The starting design was a nanobody modelled against a DNA alkylation repair protein, on a largely helical surface rich in basic and aromatic residues.

Target sequence: MNYQDIINKLESLSNPKNIKGMARFGITPKSKILGISIYNLRKIAKEIKKSSSVKTSEDLHAIAKKLWSSNIHEARILASFIEDPTKVTEKQLDQWVKDFDSWDIVDLVSELIAHTPHVIKKINEWANYEEPARNATQSVAGGEFVKRSAFSLIAELAWWDKKMTDKEFIDFFPLIKKAATDERNYVKKSVNWAIRNIGKRNKNLNKKAIKLSREIQKIDSKSARWTAANALRELTSEKIQTRLK

Starting nanobody: QVQLVESGGGLVQAGGSLRLSCAASRRTDDIYVMAWFRQAPGKEREFVAKIDFSRDSTTYGDSVKGRFTISRDNAEYLVYLQMDSLKPEDTAVYYCAASKRPYVLGFAEDFDYWGQGTQVTVSS

This is the structural model for those sequences.
Amino acid sequence: MNYQDIINKLESLSNPKNIKGMARFGITPKSKILGISIYNLRKIAKEIKKSSSVKTSEDLHAIAKKLWSSNIHEARILASFIEDPTKVTEKQLDQWVKDFDSWDIVDLVSELIAHTPHVIKKINEWANYEEPARNATQSVAGGEFVKRSAFSLIAELAWWDKKMTDKEFIDFFPLIKKAATDERNYVKKSVNWAIRNIGKRNKNLNKKAIKLSREIQKIDSKSARWTAANALRELTSEKIQTRLK
Amino acid sequence: QVQLVESGGGLVQAGGSLRLSCAASRRTDDIYVMAWFRQAPGKEREFVAKIDFSRDSTTYGDSVKGRFTISRDNAEYLVYLQMDSLKPEDTAVYYCAASKRPYVLGFAEDFDYWGQGTQVTVSS
């Protein structure tokens, strides 16, 4: 399948009823939305990877960049499913992160970014992101999703990565504590998500994440109180305590 | 393979409450999302609620938001649907569903495993 074949297939799967359903879940990107399920996008990703027109990982990288440039929501998600994480550049990530306009694409593309060699650097850069002065081409929600991406990456690494040390996760704690006062909903929820996933890795990180949550709980901030209370409820639960090693 | 078993269905008067349960045949640590769907006679299967175990987040269909609550039991690999303020239009077969994929948007095709369903009937 070439680029145009892929776009034609995506458009043939357009479902206006699903677009309405996705909007009810807070999925209202500025990009064109087709209403295609993640199941169908993963199926198309497998077809692309098996296609006779795809011979190398460089072919997948070229297709992924074209799909992203289409300004179609589901094409951008599909780009993340077919992309080779070893081919992803920092410039590409800096361009893509500015296009994040919905929580679903942030979280889906974070799975790709977590496997790139740039992940730690981007976590640090995006967790400290300050909203630039707006212009006519940028979305109002852009900075919220850039900052969400940092904590979604921490949560993804904490969930999937088998090689990172406890110290490497503890090194994220200053970023988490600083961001715990961010009242923007998608940042707040991703900060909470990062804490909980770190605290579910093992007994040592559970103890450290509980301590961090108690520190955050003392901050005079509505988001910090919610984040801490929610994290403590899960991390101190009998289910989590009995499963950890 | 994961098997899902619903229970707690039955007949209830309008304004009443029911609590549905969904038990998984094995531990849910392989499962990222569990959800409830419903299907009334002659209608398509409708999304009701989902719970994402990694994000610890819940989402509701518009027709049930504020009346229904999805939750989980940490000890028994159970997911519940608490249904309050029931209406005759809530009458349906309720299905539990589960996904091994972390990113589902509430479409039925996103879910890998399905229960056989439990009948809920709300009389006027």
């Amino acid at each position: 399948m070439n680029y145009q074949d892929i776009i034609n297939k995506l458009e043939s799967l357009s479902n206006p009823k699903n677009i309405k359903g996705m909007a009810r879940f807070g999925i209202t990107p500025k990009s064109k939305i087709l209403g295609i399920s993640i199941y169908n996008l993963r199926k198309i990703a497998k077809e692309i990877k098996k296609s006779s027109s795809v011979k190398t990982s460089e072919d997948l990288h070229a297709i992924a960049k074209k799909l992203w440039s289409s300004n179609i929501h589901e094409a951008r998600i599909l780009a993340s499913f077919i992309e080779d994480p070893t081919k992803v550049t920092e410039k590409q990530l800096d361009q893509w992160v500015k296009d994040f306009d919905s929580w679903d694409i942030v979280d889906l593309v974070s799975e790709l970014i977590a496997h790139t060699p740039h992940v730690i650097k981007k976590i640090n850069e995006w967790a400290n992101y300050e909203e630039p002065a707006r212009n006519a081409t940028q979305s109002v929600a852009g900075g919220e999703f850039v900052k969400r991406s940092a904590f979604s990456l921490i949560a993804e690494l904490a969930w999937w990565d088998k090689k990172m040390t406890d110290k490497e996760f503890i090194d994220f704690f200053p970023l988490i504590k600083k961001a715990a006062t961010d009242e923007r909903n998608y940042v707040k929820k991703s900060v909470n998500w990062a804490i909980r996933n770190i605290g579910k890795r093992n007994k040592n990180l559970n103890k450290k994440a509980i301590k961090l949550s108690r520190e955050i709980q003392k901050i005079d901030s509505k988001s910090a109180r919610w984040t801490a209370a929610n994290a403590l409820r899960e991390l101190t639960s009998e289910k989590i305590q009995t499963r950890l090693k | 393979q994961v098997q899902l078993v619903e229970s707690g269905g039955g007949l209830v008067q309008a304004g009443g409450s029911l609590r549905l349960s969904c038990a998984a045949s094995r531990r849910t640590d392989d499962i990222y999302v569990m959800a409830w769907f419903r299907q009334a006679p002659g209608k398509e299967r409708e999304f009701v609620a989902k719970i994402d175990f990694s994000r610890d987040s819940t989402t509701y269909g518009d027709s049930v938001k504020g009346r229904f609550t999805i939750s989980r039991d940490n000890a028994e690999y159970l997911v519940y649907l608490q249904m309050d303020s029931l209406k005759p239009e809530d009458t349906a077969v309720y299905y539990c569903a589960a996904s091994k994929r972390p990113y589902v948007l509430g479409f039925a095709e996103d879910f890998d495993y399905w229960g056989q369903g439990t009948q809920v009937t709300v009389s006027s």

Numbering runs sequentially along each chain, not by an antibody scheme. The binder's CDR1 reached target Trp159 and Arg243, CDR2 sat against Trp193 and Arg196, and CDR3 stretched from Asn18 to Arg42 and over to Leu108. All structures and outcomes here come from a computer model and have not been measured. Each variant was built on and compared with the template, the best design at that point. Swaps always refer to the binder.

The first variant, p.Tyr32Asp/p.Leu105Ala, replaced a CDR1 tyrosine that hydrogen-bonded to target Trp159 and packed against it and Trp160, and a CDR3 leucine resting on target Met22 and Ile27. It was predicted to be beneficial and became the template. Asp32 had no stable partner and Ala105 only grazed the target, but the binder shifted and its Tyr77 reached target Lys239. Smaller side chains may have allowed a better seating.

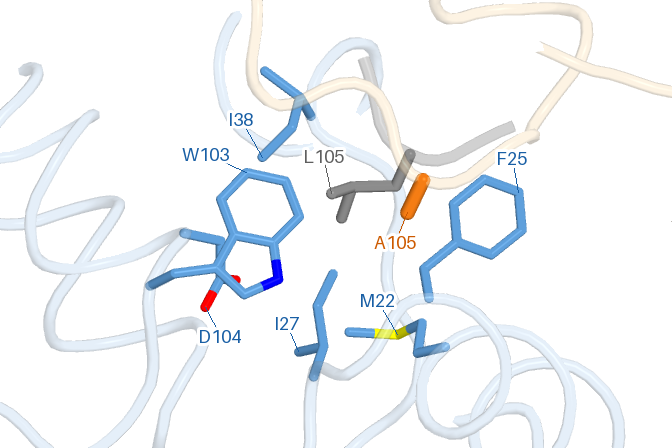
p.Leu105Ala near target Met22, Phe25 and Ile27, with the old side chain gray, the new one orange and target residues blue. Throughout, dashed lines are the polar contacts of just the one model drawn; the description keeps to bonds found in a majority of the models.

In p.Phe107Ser/p.Asp110Tyr, the outgoing CDR3 phenylalanine lay against target Asn18, Met22 and Ser37, and the aspartate hydrogen-bonded to the backbone of Ile38 and Tyr39. The pair was predicted to be strongly deleterious, with no reliable placement of the binder. Serine offers little packing surface, and tyrosine probably could not reproduce the carboxylate's bonds.

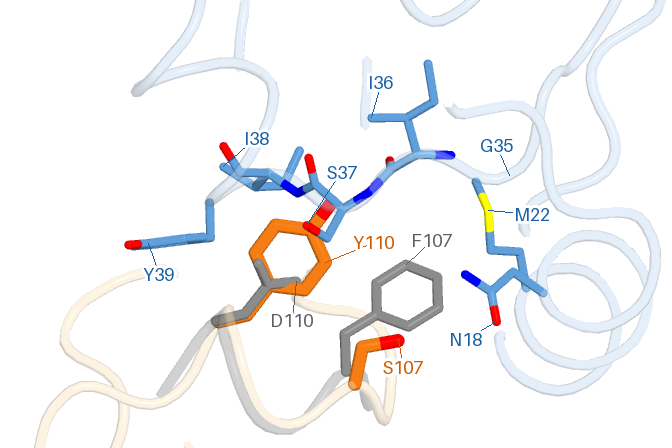
p.Phe107Ser/p.Asp110Tyr overlaid on the template pose, near target Asn18, Met22, Ile38 and Tyr39.

Next, p.Arg27Lys/p.Tyr103Asn altered a CDR1 arginine without a steady partner and a CDR3 tyrosine packed against target Trp103, Asp104 and Leu108. This was predicted to be deleterious, and the docking became uncertain. A small polar asparagine plausibly suited that mostly hydrophobic patch poorly.

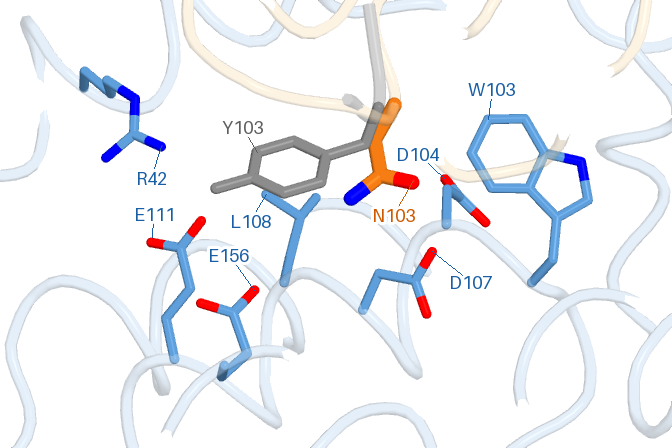
p.Tyr103Asn beside target Trp103, Asp104 and Leu108.

Before p.Asp56Leu/p.Arg101Trp, the CDR2 aspartate hydrogen-bonded to target Asn230, while the CDR3 arginine paired with Glu111 but pressed against the like-charged Arg42. The variant was predicted to be beneficial and was carried forward. Leu56 packed against target Arg196, Trp226 and Asn230 and made a backbone hydrogen bond to Lys189, while Trp101 rested on Arg42. Added nonpolar packing at either site could account for the gain.

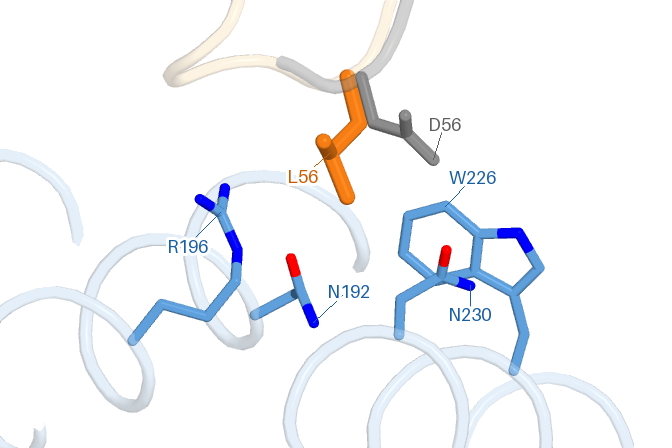
p.Asp56Leu among target Arg196, Trp226 and Asn230.

The variant p.Gly106Ser/p.Phe107Ile changed a glycine that brushed target Phe25 and the phenylalanine on Asn18, Met22 and Ser37. It was predicted to be highly deleterious, leaving no dependable pose. CDR3 may need glycine's flexibility here, or a branched isoleucine may fit badly.

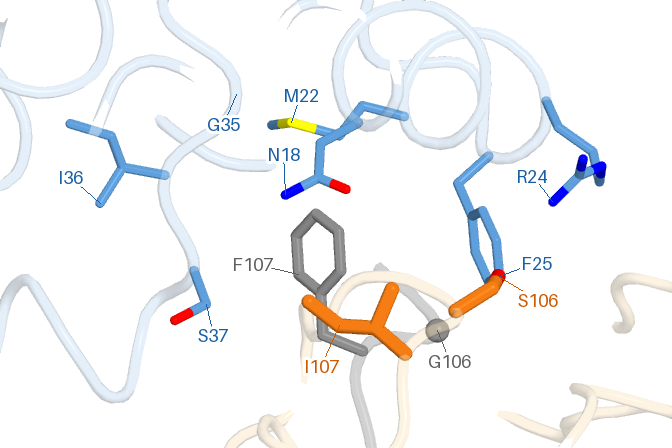
p.Gly106Ser/p.Phe107Ile overlaid on the template pose, near target Asn18, Met22, Phe25 and Ser37.

With p.Leu56Glu/p.Glu109Arg, the binder exchanged the leucine by target Trp226 and a CDR3 glutamate that hydrogen-bonded to Ser37 and Asn40 and lay against Tyr39. The effect was predicted to be strongly deleterious, and the model could not settle on a complex. Arginine cannot accept those hydrogen bonds, and glutamate at 56 probably sacrificed nonpolar packing.

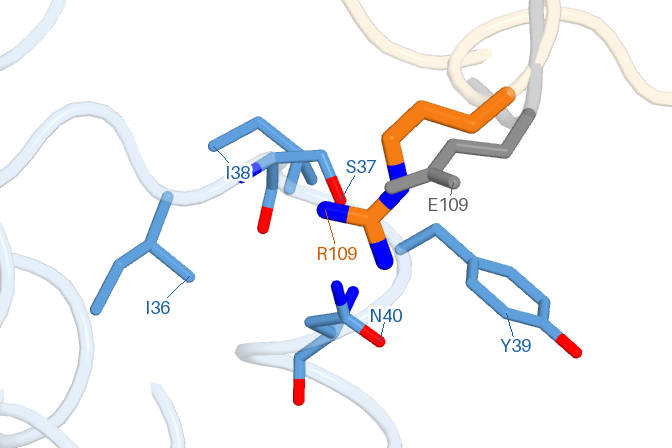
p.Glu109Arg overlaid on the template pose, beside target Ser37, Tyr39 and Asn40.

Two aspartates changed in p.Asp29Leu/p.Asp110His, one in CDR1 touching target Trp159, the other bonded to the backbone of Ile38 and Tyr39. This was predicted to be severely deleterious, with no trustworthy pose. Losing the backbone bonds, or negative charge facing a basic surface, may have been responsible.

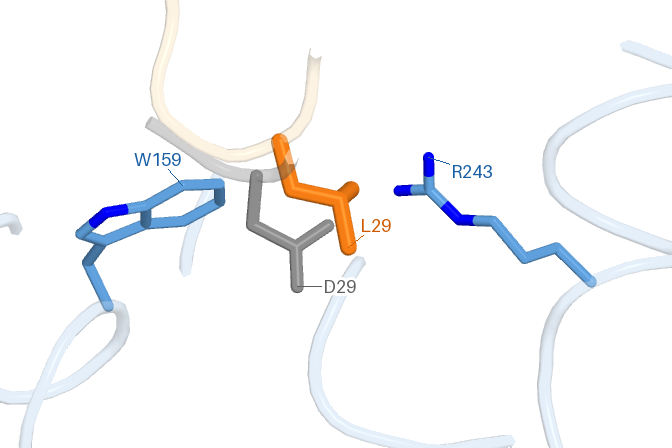
p.Asp29Leu overlaid on the template pose, near target Trp159 and Arg243.

In p.Ser54Met/p.Trp101Asp, the original CDR2 serine hydrogen-bonded to target Trp193 and, through its backbone, to Arg196, while the tryptophan lay on Arg42. The variant was predicted to be strongly deleterious. The binder docked differently, with Met54 on target Leu108 and Asp101 paired with Arg196 but near the like-charged Glu234. Methionine may have been too large for the serine's niche.

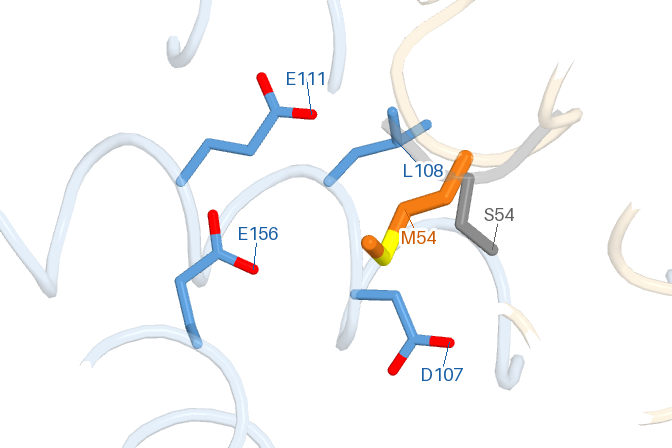
p.Ser54Met, with the old binder overlaid on the new pose, near target Asp107, Leu108 and Glu111.

Both swaps in p.Phe53Trp/p.Leu56Asp fell in CDR2, where the phenylalanine's backbone bonded to target Arg196 and the leucine packed on Arg196, Trp226 and Asn230. Together they were predicted to be highly deleterious, and no convincing pose emerged. Earlier designs had docked with Asp56, so the larger ring at 53 may have contributed.

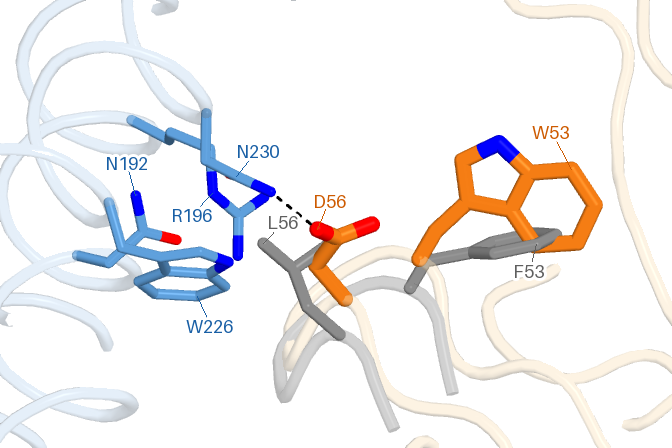
p.Phe53Trp/p.Leu56Asp near target Arg196, Trp226 and Asn230.

The variant p.Leu56Asp/p.Glu109Trp removed that same leucine along with the glutamate bonded to target Ser37 and Asn40. It too was predicted to be strongly deleterious, without a reliable pose. A bulky indole seems a poor substitute for a carboxylate at this polar site, and the leucine's packing was presumably lost as well.

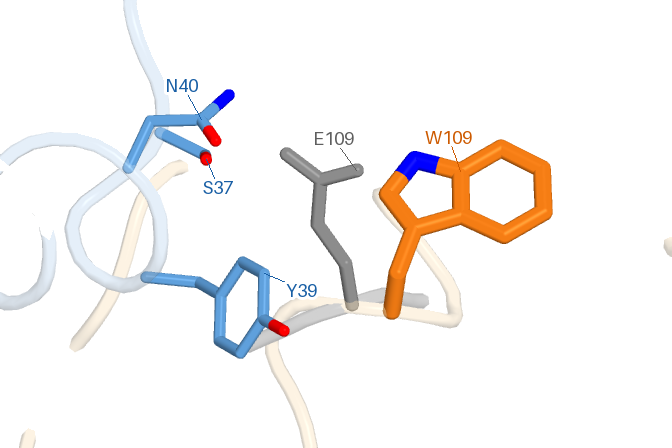
p.Glu109Trp overlaid on the template pose, beside target Ser37, Tyr39 and Asn40.

Then p.Tyr103Leu/p.Glu109Thr replaced the tyrosine on target Trp103 and Leu108 and the glutamate at Ser37 and Asn40. The change was predicted to be severely deleterious, and placement was again uncertain. Threonine may be too short to reach the glutamate's partners, though the leucine's share is unknown.

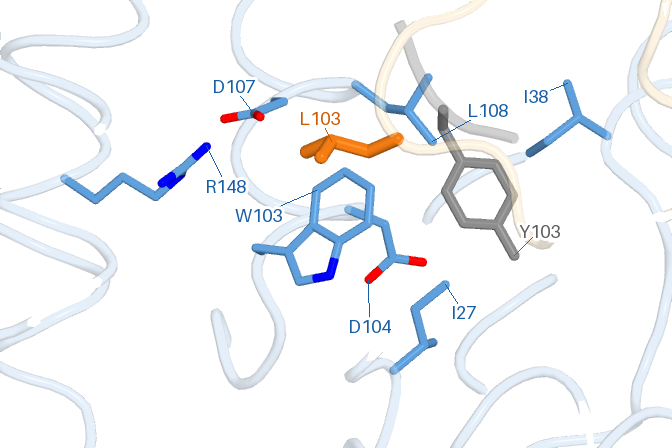
p.Tyr103Leu overlaid on the template pose, near target Trp103, Asp104 and Leu108.

In p.Tyr103Trp/p.Ala105Ile, that tyrosine changed together with the alanine that skimmed target Met22, Phe25 and Ile27. The result was predicted to be neutral, so the template stayed. The new tryptophan added target Ile38 to the tyrosine's contacts, and Ile105 packed against all three of the alanine's neighbours plus target Trp103. However, CDR2 lost packing on target Trp193 and Arg196, which may have cancelled the gains.

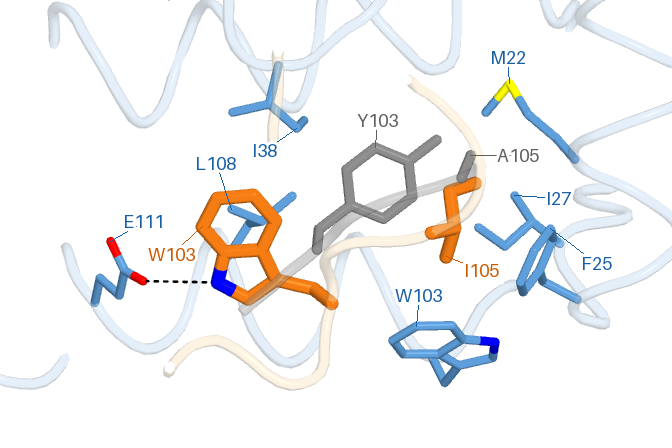
p.Tyr103Trp/p.Ala105Ile among target Met22, Phe25, Ile27, Ile38 and Trp103.

The variant p.Phe107Leu/p.Asp110Tyr revisited the phenylalanine on target Asn18, Met22 and Ser37 and the aspartate bonded to the backbone of Ile38 and Tyr39. It was predicted to be strongly deleterious, with no credible docking. Since leucine kept 107 hydrophobic, suspicion fell on losing Asp110, although that swap was never tested alone.

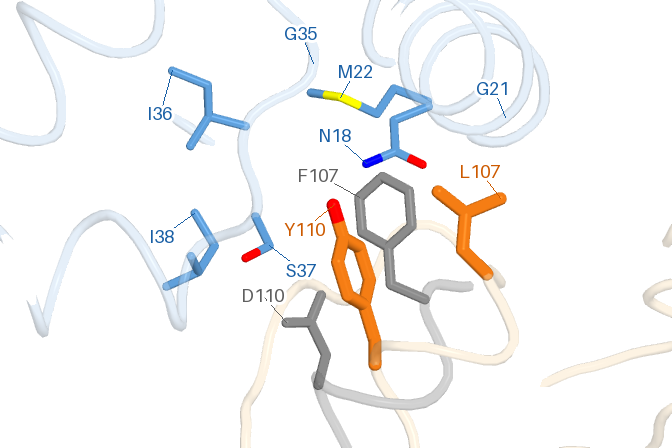
p.Phe107Leu/p.Asp110Tyr near target Asn18, Met22, Ser37 and Ile38.

Two CDR3 aromatics gave way in p.Trp101Arg/p.Tyr103Ile, the first from target Arg42 and the second from Trp103 and Leu108. This was predicted to be beneficial and gave a new template. The restored Arg101 again met the like-charged Arg42, and Ile103 only brushed target Phe25 and Trp103. Binder Phe107 left target Met22, but Val104 gained packing on Ile27, Ile38 and Asp104, suggesting that less bulk let the loop settle. Arginine's return also hinted that Leu56 had driven the earlier gain.

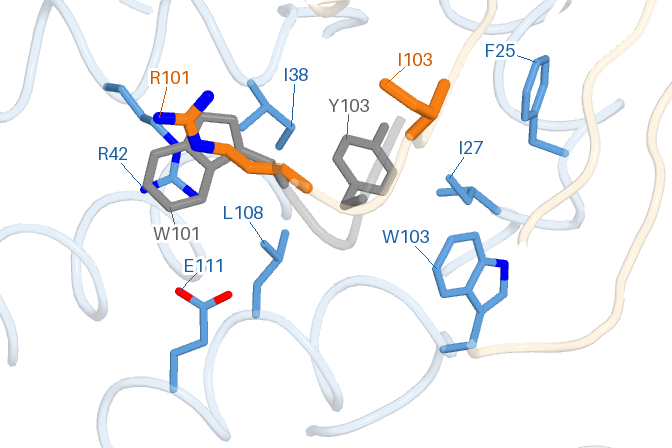
p.Trp101Arg/p.Tyr103Ile near target Phe25, Arg42, Trp103 and Leu108.

In p.Lys50Ser/p.Phe107Met, the CDR2 lysine had rested on target Phe25, and the phenylalanine on Asn18, Ile36 and Ser37. The pair was predicted to be beneficial and was kept. Ser50 made only glancing contact with Phe25, while Met107 retained all three partners. Binder Asp62 gained a salt bridge to target Lys20, and Ala105 packed on Gly21. A shorter, uncharged residue at 50 and a flexible one at 107 may have permitted a closer approach.

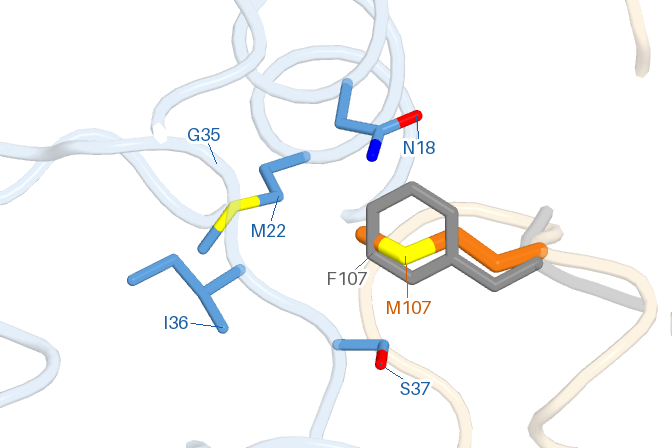
p.Phe107Met beside target Asn18, Ile36 and Ser37.

That variant was the best overall. It carried p.Tyr32Asp/p.Lys50Ser/p.Asp56Leu/p.Tyr103Ile/p.Leu105Ala/p.Phe107Met and was predicted to be far better than the start, with a confidently modelled interface.

Final nanobody: QVQLVESGGGLVQAGGSLRLSCAASRRTDDIDVMAWFRQAPGKEREFVASIDFSRLSTTYGDSVKGRFTISRDNAEYLVYLQMDSLKPEDTAVYYCAASKRPIVAGMAEDFDYWGQGTQVTVSS

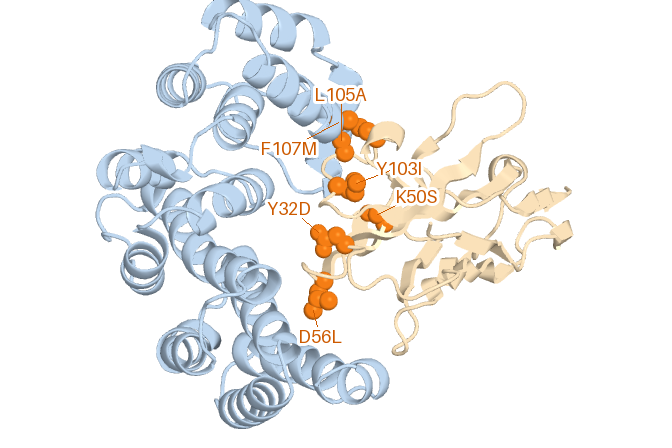
The final complex, with the target pale blue, the binder pale orange and side chains that differ from the start shown as orange spheres.

Because swaps came in pairs, preferences at single positions remain inferences. In CDR2, the predictions favor a small Ser54 against target Trp193, Arg55 paired with Asp107, and a nonpolar Leu56 by Arg196 and Trp226. In CDR3, they favor compact hydrophobic residues at 103 to 105 against the target patch around Met22, Phe25, Ile27 and Ile38, with methionine or phenylalanine at 107. They also favor keeping the binder's acids: Glu109 for target Ser37 and Asn40, Asp110 for the Tyr39 backbone, and Asp29, Glu44 and Asp62 for Arg243, Lys17 and Lys20/Arg24, respectively. Every variant that replaced Glu109 or Asp110 lost its reliable pose, so those swaps are the clearest to avoid. Extra bulk at 53 or 54 and a polar asparagine at 103 also look unfavorable, and enlarging 103 and 105 together brought no predicted benefit.